# Replacements in a minibinder against a NIPSNAP family protein

The target was a NIPSNAP family protein from Alphaproteobacteria.

Target sequence: MTWSDMMERVHEVVSGQIRLSHRAQFFKLHSTVLLPIMRDVGVRPVKLLITEIGHYGRFLDIYAYNNLAEYEELTDRLLQHPSMPKYYEDVGQCISGSIEVQIMQELPYAAEWVEA

Starting binder: MSEEEKKRKIEELMQRLIEQGLAVVEHYKDVLNEPELEQIIRVFGKLFETRLPFNFILTPEQKEEALKEFAERVEKALREEAKRLKQ

Backbone model:
């Protein structure tokens, strides 16, 4: 089995901390700027979550890709989109600290347990 | 954030990502070929690029400089590790 075979059906998992003072602005930018661009370039969200109990203000975004080659292609399209530089400047004001990005695979037995 | 603190935090991000890349190369050492190593290097470049603007306000010139520096450093580190593991 090659690396490419092992890296099928991958997820990009993005998380970070929203500044309490900028929570409404974060959601506005997220829903009206980022997600429409992602739809236009073909990035597919799976779950878009925020913490209500626990570490209040954390977000967790999960995006699905068929493989790493698709992740590379769609991420390039996203990063080259003309509205992204301003989005990053604006959303950066809403985030406390850094964000984390991970490339994760679905567990091989997940389909038996996870509802569709 | 001061320019000195910004440079330090960018360096920390670069080093953390390089450490993660070295771990990936070591973990998959028995299955990696050259195109796959190139893909890993490119993926880490994208991980750096997507995290950079969330953490720092940079001029276009500062961004391009950081991206170029990281691309060179991660490629060098990961290729040296892959070569070491084949011996």
């Amino acid at each position: 089995m090659t690396w490419s075979d092992m890296m099928e059906r991958v997820h990009e998992v993005v998380s970070g901390q929203i500044r309490l003072s900028h929570r409404a602005q974060f959601f506005k930018l997220h829903s009206t700027v980022l997600l429409p661009i992602m739809r236009d370039v073909g990035v597919r969200p799976v779950k878009l979550l925020i913490t209500e109990i626990g570490h209040y203000g954390r977000f967790l975004d999960i995006y699905a890709y068929n493989n790493l080659a698709e992740y590379e292609e769609l991420t390039d399209r996203l990063l080259q989109h003309p509205s992204m530089p301003k989005y990053y400047e604006d959303v950066g004001q809403c985030i406390s600290g850094s964000i984390e990005v991970q490339i994760m695979q679905e567990l091989p037995y997940a389909a038996e347990w996870v509802e569709a | 954030m001061s320019e000195e603190e910004k440079k330090r935090k960018i360096e920390e991000l670069m080093q953390r990502l390089i450490e993660q890349g070295l771990a990936v190369v070591e973990h998959y050492k028995d299955v990696l070929n050259e195109p796959e190593l190139e893909q890993i290097i490119r993926v880490f470049g994208k991980l750096f690029e997507t995290r950079l603007p969330f953490n720092f306000i940079l001029t276009p010139e500062q961004k391009e400089e950081a991206l170029k520096e990281f691309a060179e450093r991660v490629e060098k580190a990961l290729r040296e590790e892959a070569k070491r593991l084949k011996q």

Every structure and binding outcome here was a computed prediction, not a measurement.

## The second binder helix and its adjoining loop

Arginine 51 to glutamine in the binder strengthened predicted binding. The arginine, in the second helix, had formed a salt bridge with target Glu100 and a hydrogen bond to the backbone of target Ile99. Glutamine gave up both and kept only the packing against target Val101, so the contacts did not explain the gain. This mutant became the current lead.

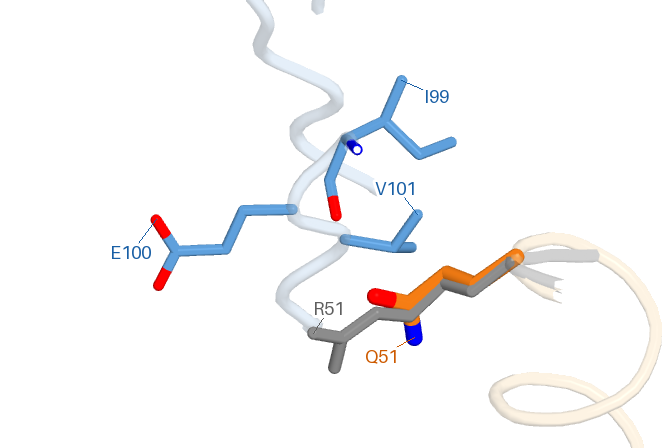
Binder arginine 51 (gray) to glutamine (orange), with target Ile99, Glu100 and Val101 in blue. The close-ups each come from a single predicted structure, whose polar contacts are dashed; the description keeps to bonds found in a majority of the models.

The next mutant, lysine 46 to glutamate, was classified as sharply reducing predicted affinity and was dropped. Midway along the second helix, lysine had lain against target Tyr71 and Thr75 and paired with target Asp76. Glutamate put a negative charge near target Glu72 and Asp76, probably turning attraction into repulsion.

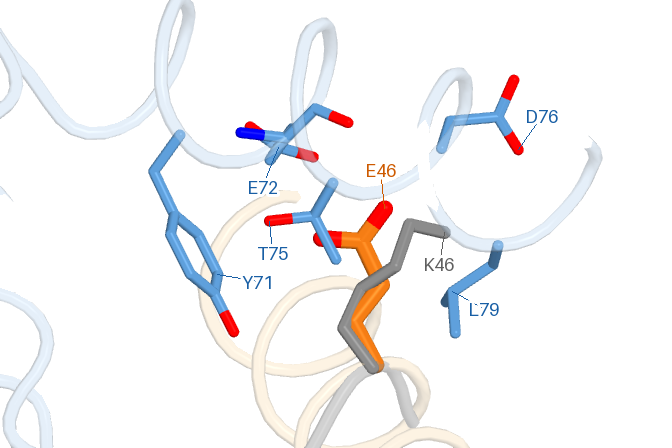
Binder lysine 46 to glutamate, with target Tyr71, Glu72, Thr75 and Asp76.

The glutamate 36 to methionine mutant was compared with the current lead, and its predicted binding was judged equivalent. Both side chains met target Trp3 from the start of the second helix, although binder Val24 and Leu32 lost touch with that ring in the mutant. A more hydrophobic residue apparently offered no net benefit, and glutamate stayed.

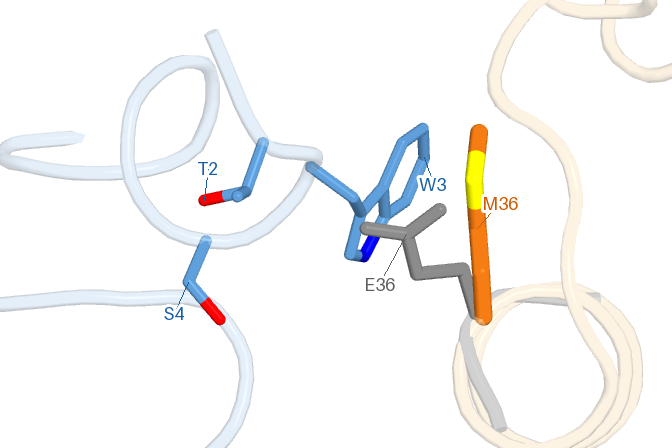
Binder glutamate 36 to methionine, with target Thr2, Trp3 and Ser4.

Glutamate 49 to aspartate in the binder weakened predicted binding and was not kept. Both residues touched target Leu79, so no lost contact accounted for the result. Aspartate, with the same charge and one less methylene group, may have offered the leucine less nonpolar surface.

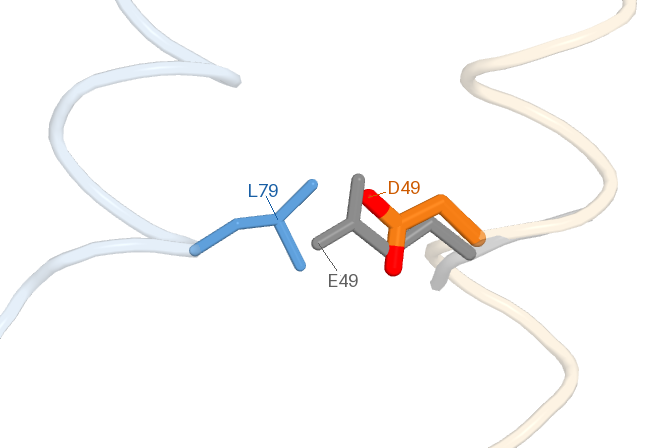
Binder glutamate 49 to aspartate, with target Leu79.

The mutant isoleucine 57 to threonine was classified as neutral for predicted affinity. Neither residue at this loop position made a lasting contact with the target, which plausibly explained why a smaller, more polar side chain mattered little. Isoleucine was retained.

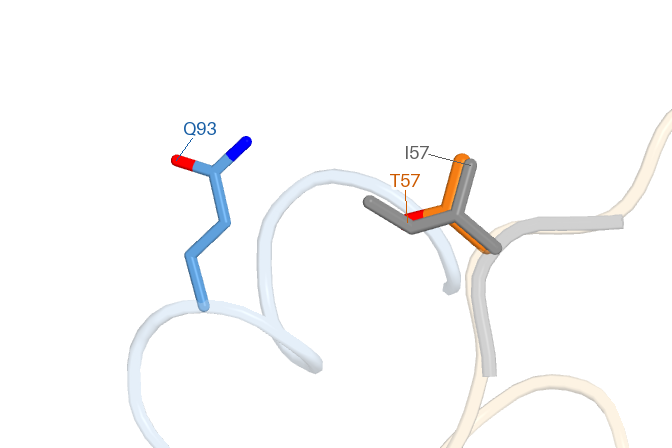
Binder isoleucine 57 to threonine, with target Gln93.

## The surface around target Glu12 and Tyr88

The threonine 50 to lysine mutant was set against the current lead, and its predicted binding was judged better. Threonine had reached only target Leu79 from the second helix. Lysine kept that contact, extended to target Thr75 and Val101, and formed a salt bridge with target Glu12. Either reach or charge could have helped, and Lys50 joined Gln51 in the current lead.

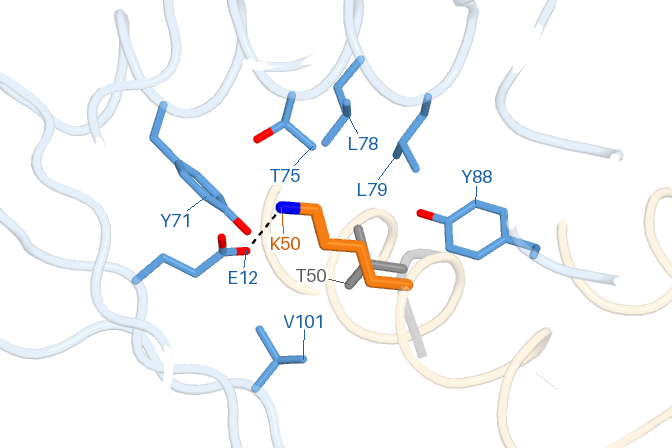
Binder threonine 50 to lysine, with target Glu12, Thr75, Leu79 and Val101.

Phenylalanine 54 to tyrosine in the binder left predicted binding about as it was. Near the end of the second helix, both rings rested against target Tyr88, Val91 and Ile99, and tyrosine also reached target Tyr87. Binder Lys50 gained a hydrogen bond to target Thr75, while binder Gln51 lost contact with target Ile99. Either ring seemed to suit this hydrophobic patch, and the current lead was unchanged.

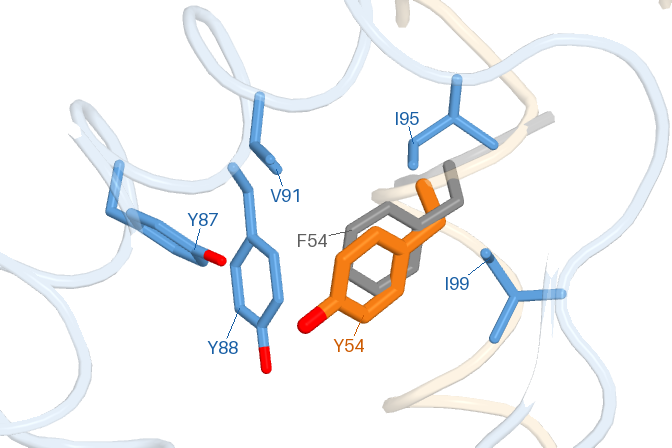
Binder phenylalanine 54 to tyrosine, with target Tyr87, Tyr88, Val91 and Ile99.

## The helix carrying target Glu72

The mutant glutamine 39 to tyrosine was predicted to be strongly affinity-reducing and was set aside. Glutamine had hydrogen-bonded to both target Trp3 and Glu72. Tyrosine still touched them but bonded instead to the backbone of target Leu68 and Ala69. Binder Glu36 gained bonds to target Thr2 and Trp3, while binder Val24 and Gln51 each lost some packing. The new bonds apparently could not replace the link made by the compact amide.

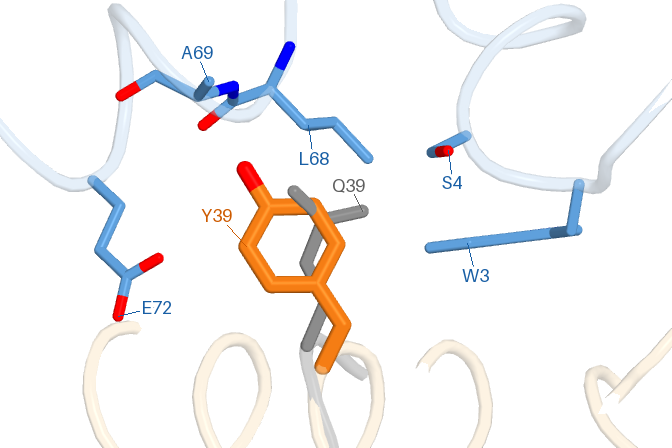
Binder glutamine 39 to tyrosine, with target Trp3, Leu68, Ala69 and Glu72.

The arginine 42 to glutamate mutant was judged far worse than the current lead in predicted binding. Arginine, a helical turn beyond binder Gln39, had formed a salt bridge with target Glu72. Glutamate only grazed that residue and was presumably repelled by it. Binder Gln51 also lost contact with target Ile99, and the replacement was discarded.

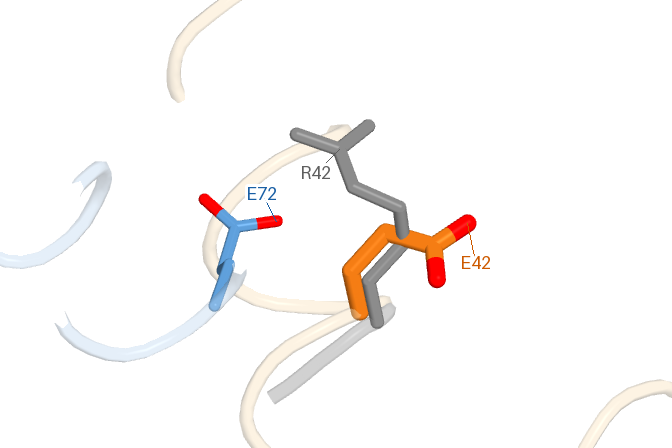
Binder arginine 42 to glutamate, with target Glu72.

Arginine 42 to lysine in the binder also weakened predicted binding, though less severely. Lysine preserved the positive charge but scarcely met target Glu72, and the salt bridge disappeared. The pairing seemed to need the length and broad guanidinium group of arginine, which stayed.

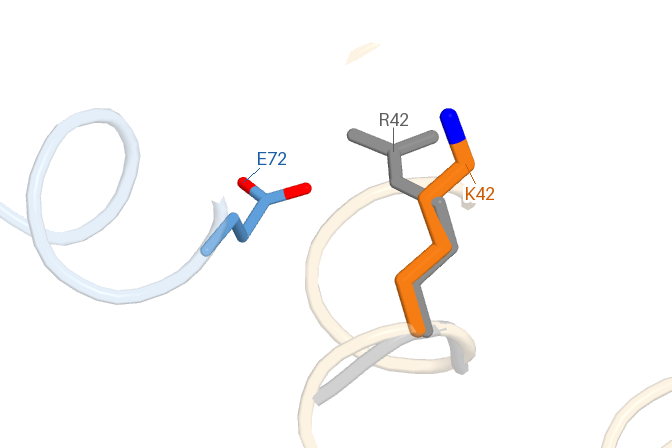
Binder arginine 42 to lysine, with target Glu72.

## The interface edges at target Ser98 and Trp3

The mutant asparagine 55 to phenylalanine was classified as neutral for computed affinity and was not adopted. At the end of the second helix, asparagine had hydrogen-bonded to target Ser98, whereas phenylalanine simply leaned against it. Either the bond contributed little or the larger ring made up for it.

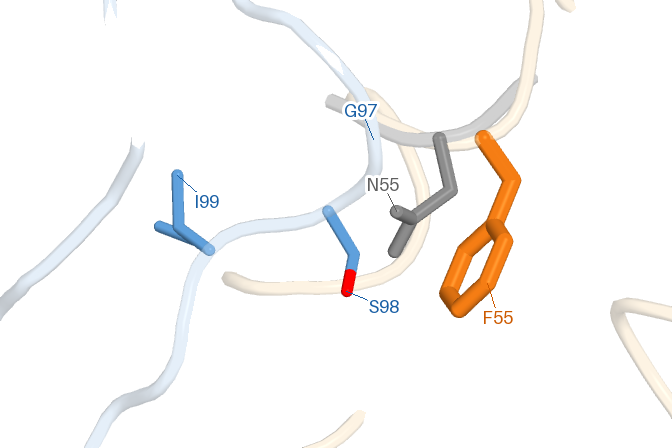
Binder asparagine 55 to phenylalanine, with target Gly97, Ser98 and Ile99.

The glutamate 36 to aspartate mutant was compared with the current lead, and its modelled binding was judged better. Contact with target Trp3 persisted. At the far end of the interface, binder Asn55 gained a hydrogen bond to the backbone of target Gly97, and binder Ile57 met target Glu89. Aspartate often stabilizes the start of a helix and might have adjusted how this one sat, but the local contacts gave no clear cause. Asp36 was carried forward.

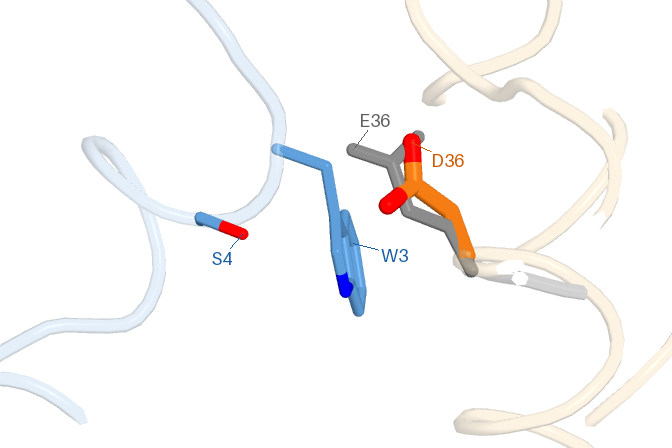
Binder glutamate 36 to aspartate, with target Trp3 and Ser4.

## The target strands at Val101 and Glu12

Glutamine 51 to glutamate in the binder left predicted binding essentially unchanged. In the current lead, glutamine lay along target Ile99, Glu100 and Val101 and hydrogen-bonded to the backbone of that valine. Glutamate did the same, although the binder's contacts with target Gly97 and Glu89 vanished. Together with the arginine result, this suggested that size mattered more than charge here. Glutamine stayed.

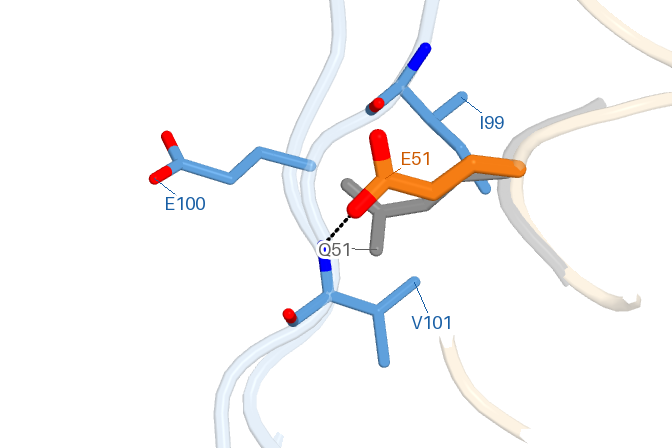
Binder glutamine 51 to glutamate, with target Ile99, Glu100 and Val101.

The mutant lysine 50 to methionine was predicted to be affinity-neutral. Methionine touched target Glu12 and Leu79 but lacked lysine's salt bridge and its contacts with target Thr75 and Val101. Because an uncharged chain did about as well, the earlier gain over threonine probably owed more to length than to charge. Lysine was retained.

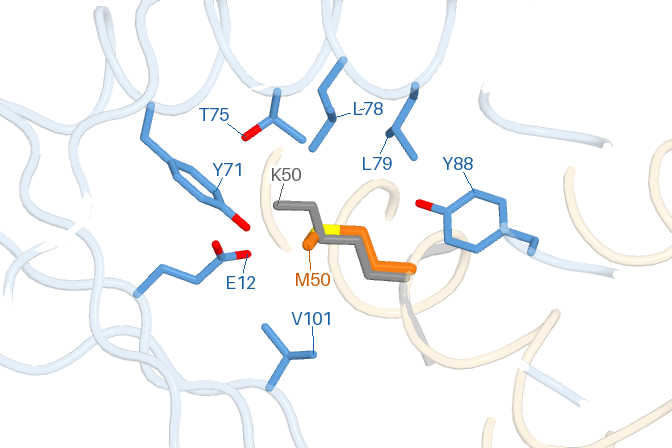
Binder lysine 50 to methionine, with target Glu12, Thr75, Leu79 and Val101.

## Target Glu72 and the cluster around Trp3

The arginine 42 to histidine mutant was weighed against the current lead, and its predicted binding was judged worse. Histidine made a hydrogen bond to target Glu72 in place of the salt bridge, and packing against that glutamate shifted from binder Lys46 to Val43. A short, mostly neutral ring appeared to be a poor substitute for the charged pair, so arginine remained.

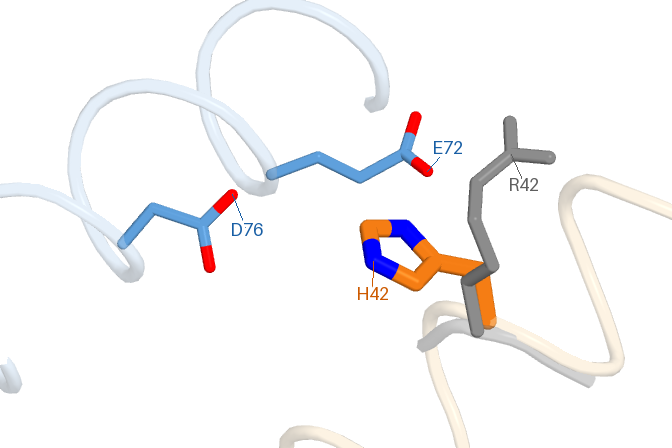
Binder arginine 42 to histidine, with target Glu72 and Asp76.

Isoleucine 40 to methionine in the binder left modelled binding much as it was. Both residues pressed on target Trp3 from the second helix. Binder Val31 gained contacts with target Thr2 and Trp3, including a bond between backbones, while the tryptophan lost its contact with binder Val24 and its hydrogen bond with binder Gln39. Gains and losses may have cancelled, and isoleucine stayed.

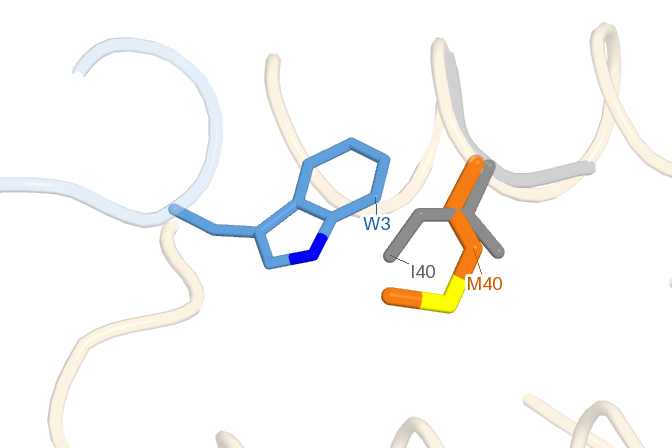
Binder isoleucine 40 to methionine, with target Trp3.

The mutant aspartate 36 to asparagine was classified as reducing predicted affinity and was dropped. Asparagine still touched target Trp3, but binder Val24 and Leu32 no longer did, and binder Ile57 left target Glu89. Methionine had shed the same tryptophan contacts without penalty, so their loss was an incomplete explanation. The comparisons at this position pointed to a preference for a side chain both short and negative.

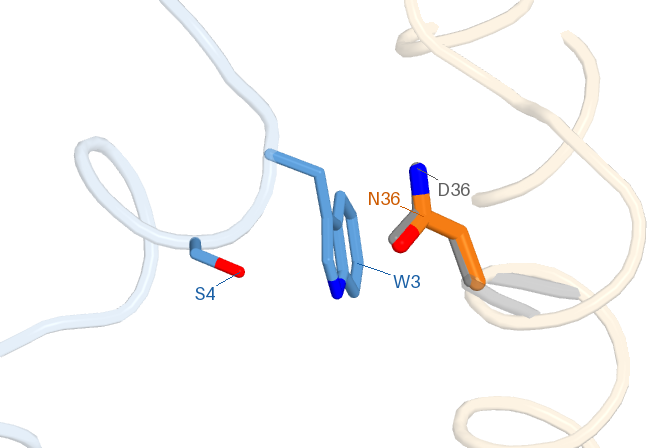
Binder aspartate 36 to asparagine, with target Trp3 and Ser4.

The isoleucine 40 to tyrosine mutant was judged worse than the current lead in predicted binding and was not kept. Tyrosine still met target Trp3, and binder Val43 and Asn55 gained some packing. However, binder Val24, Gln51 and Asn55 lost their respective contacts with target Trp3, Ile99 and Gly97. The bulky ring may have shifted the helix where flexible methionine had been accommodated.

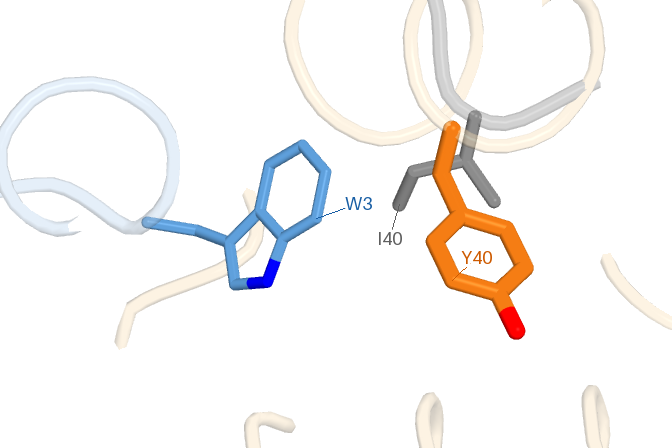
Binder isoleucine 40 to tyrosine, with target Trp3.

## The hydrophobic patch at target Tyr88

Proline 53 to histidine together with phenylalanine 54 to tyrosine in the binder strengthened predicted binding, and both were kept. Proline had made no persistent contact in the current lead, whereas histidine lay against target Tyr88. Binder Tyr54 retained target Tyr88, Val91 and Ile99, lost Gly92, and added Val14 and Val101. The hydrogen bond from binder Asn55 moved from the backbone of target Gly97 to that of Ile99.

Removing a proline may have let the helix end settle closer to the target. Tyrosine alone had been neutral in an earlier lead, but histidine was never tried alone, so the gain could be assigned only to the pair.

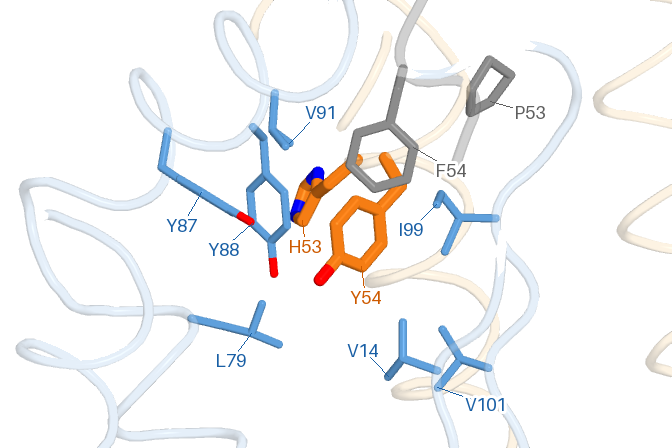
Binder proline 53 to histidine and phenylalanine 54 to tyrosine, with target Val14, Tyr88, Val91, Ile99 and Val101.

## The whole interface

This double mutant was the best design overall, with far better predicted binding than the starting binder. It carried Asp36, Lys50, Gln51, His53 and Tyr54.

Final binder: MSEEEKKRKIEELMQRLIEQGLAVVEHYKDVLNEPDLEQIIRVFGKLFEKQLHYNFILTPEQKEEALKEFAERVEKALREEAKRLKQ

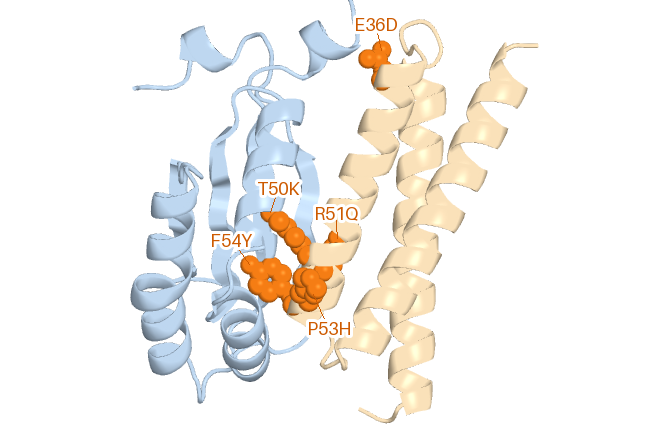
The final complex, with the target in pale blue, the binder in pale orange and the side chains that differ from the start as orange spheres.

Along the acidic target helix, the predictions favored binder Gln39 linking target Trp3 and Glu72, binder Arg42 paired with target Glu72, and binder Lys46 paired with target Asp76. The largest predicted losses came from glutamate at binder position 42 or 46 and from tyrosine at 39. Even lysine and histidine fell short of arginine at 42.

Around target Trp3, the predictions favored aspartate at binder position 36 and a nonaromatic hydrophobic residue, isoleucine or methionine, at 40. They disfavored asparagine at the former and tyrosine at the latter. Binder Val24, Tyr28 and Leu32 completed that cluster, and binder Leu47 covered target Val101 and Ile103, but none of these was varied.

Toward the target strands and hydrophobic patch, the predictions favored glutamate over aspartate at binder position 49, a long lysine or methionine over threonine at 50, and a mid-sized glutamine or glutamate over arginine at 51. They also favored histidine at 53 combined with tyrosine at 54, which placed both rings against target Tyr88.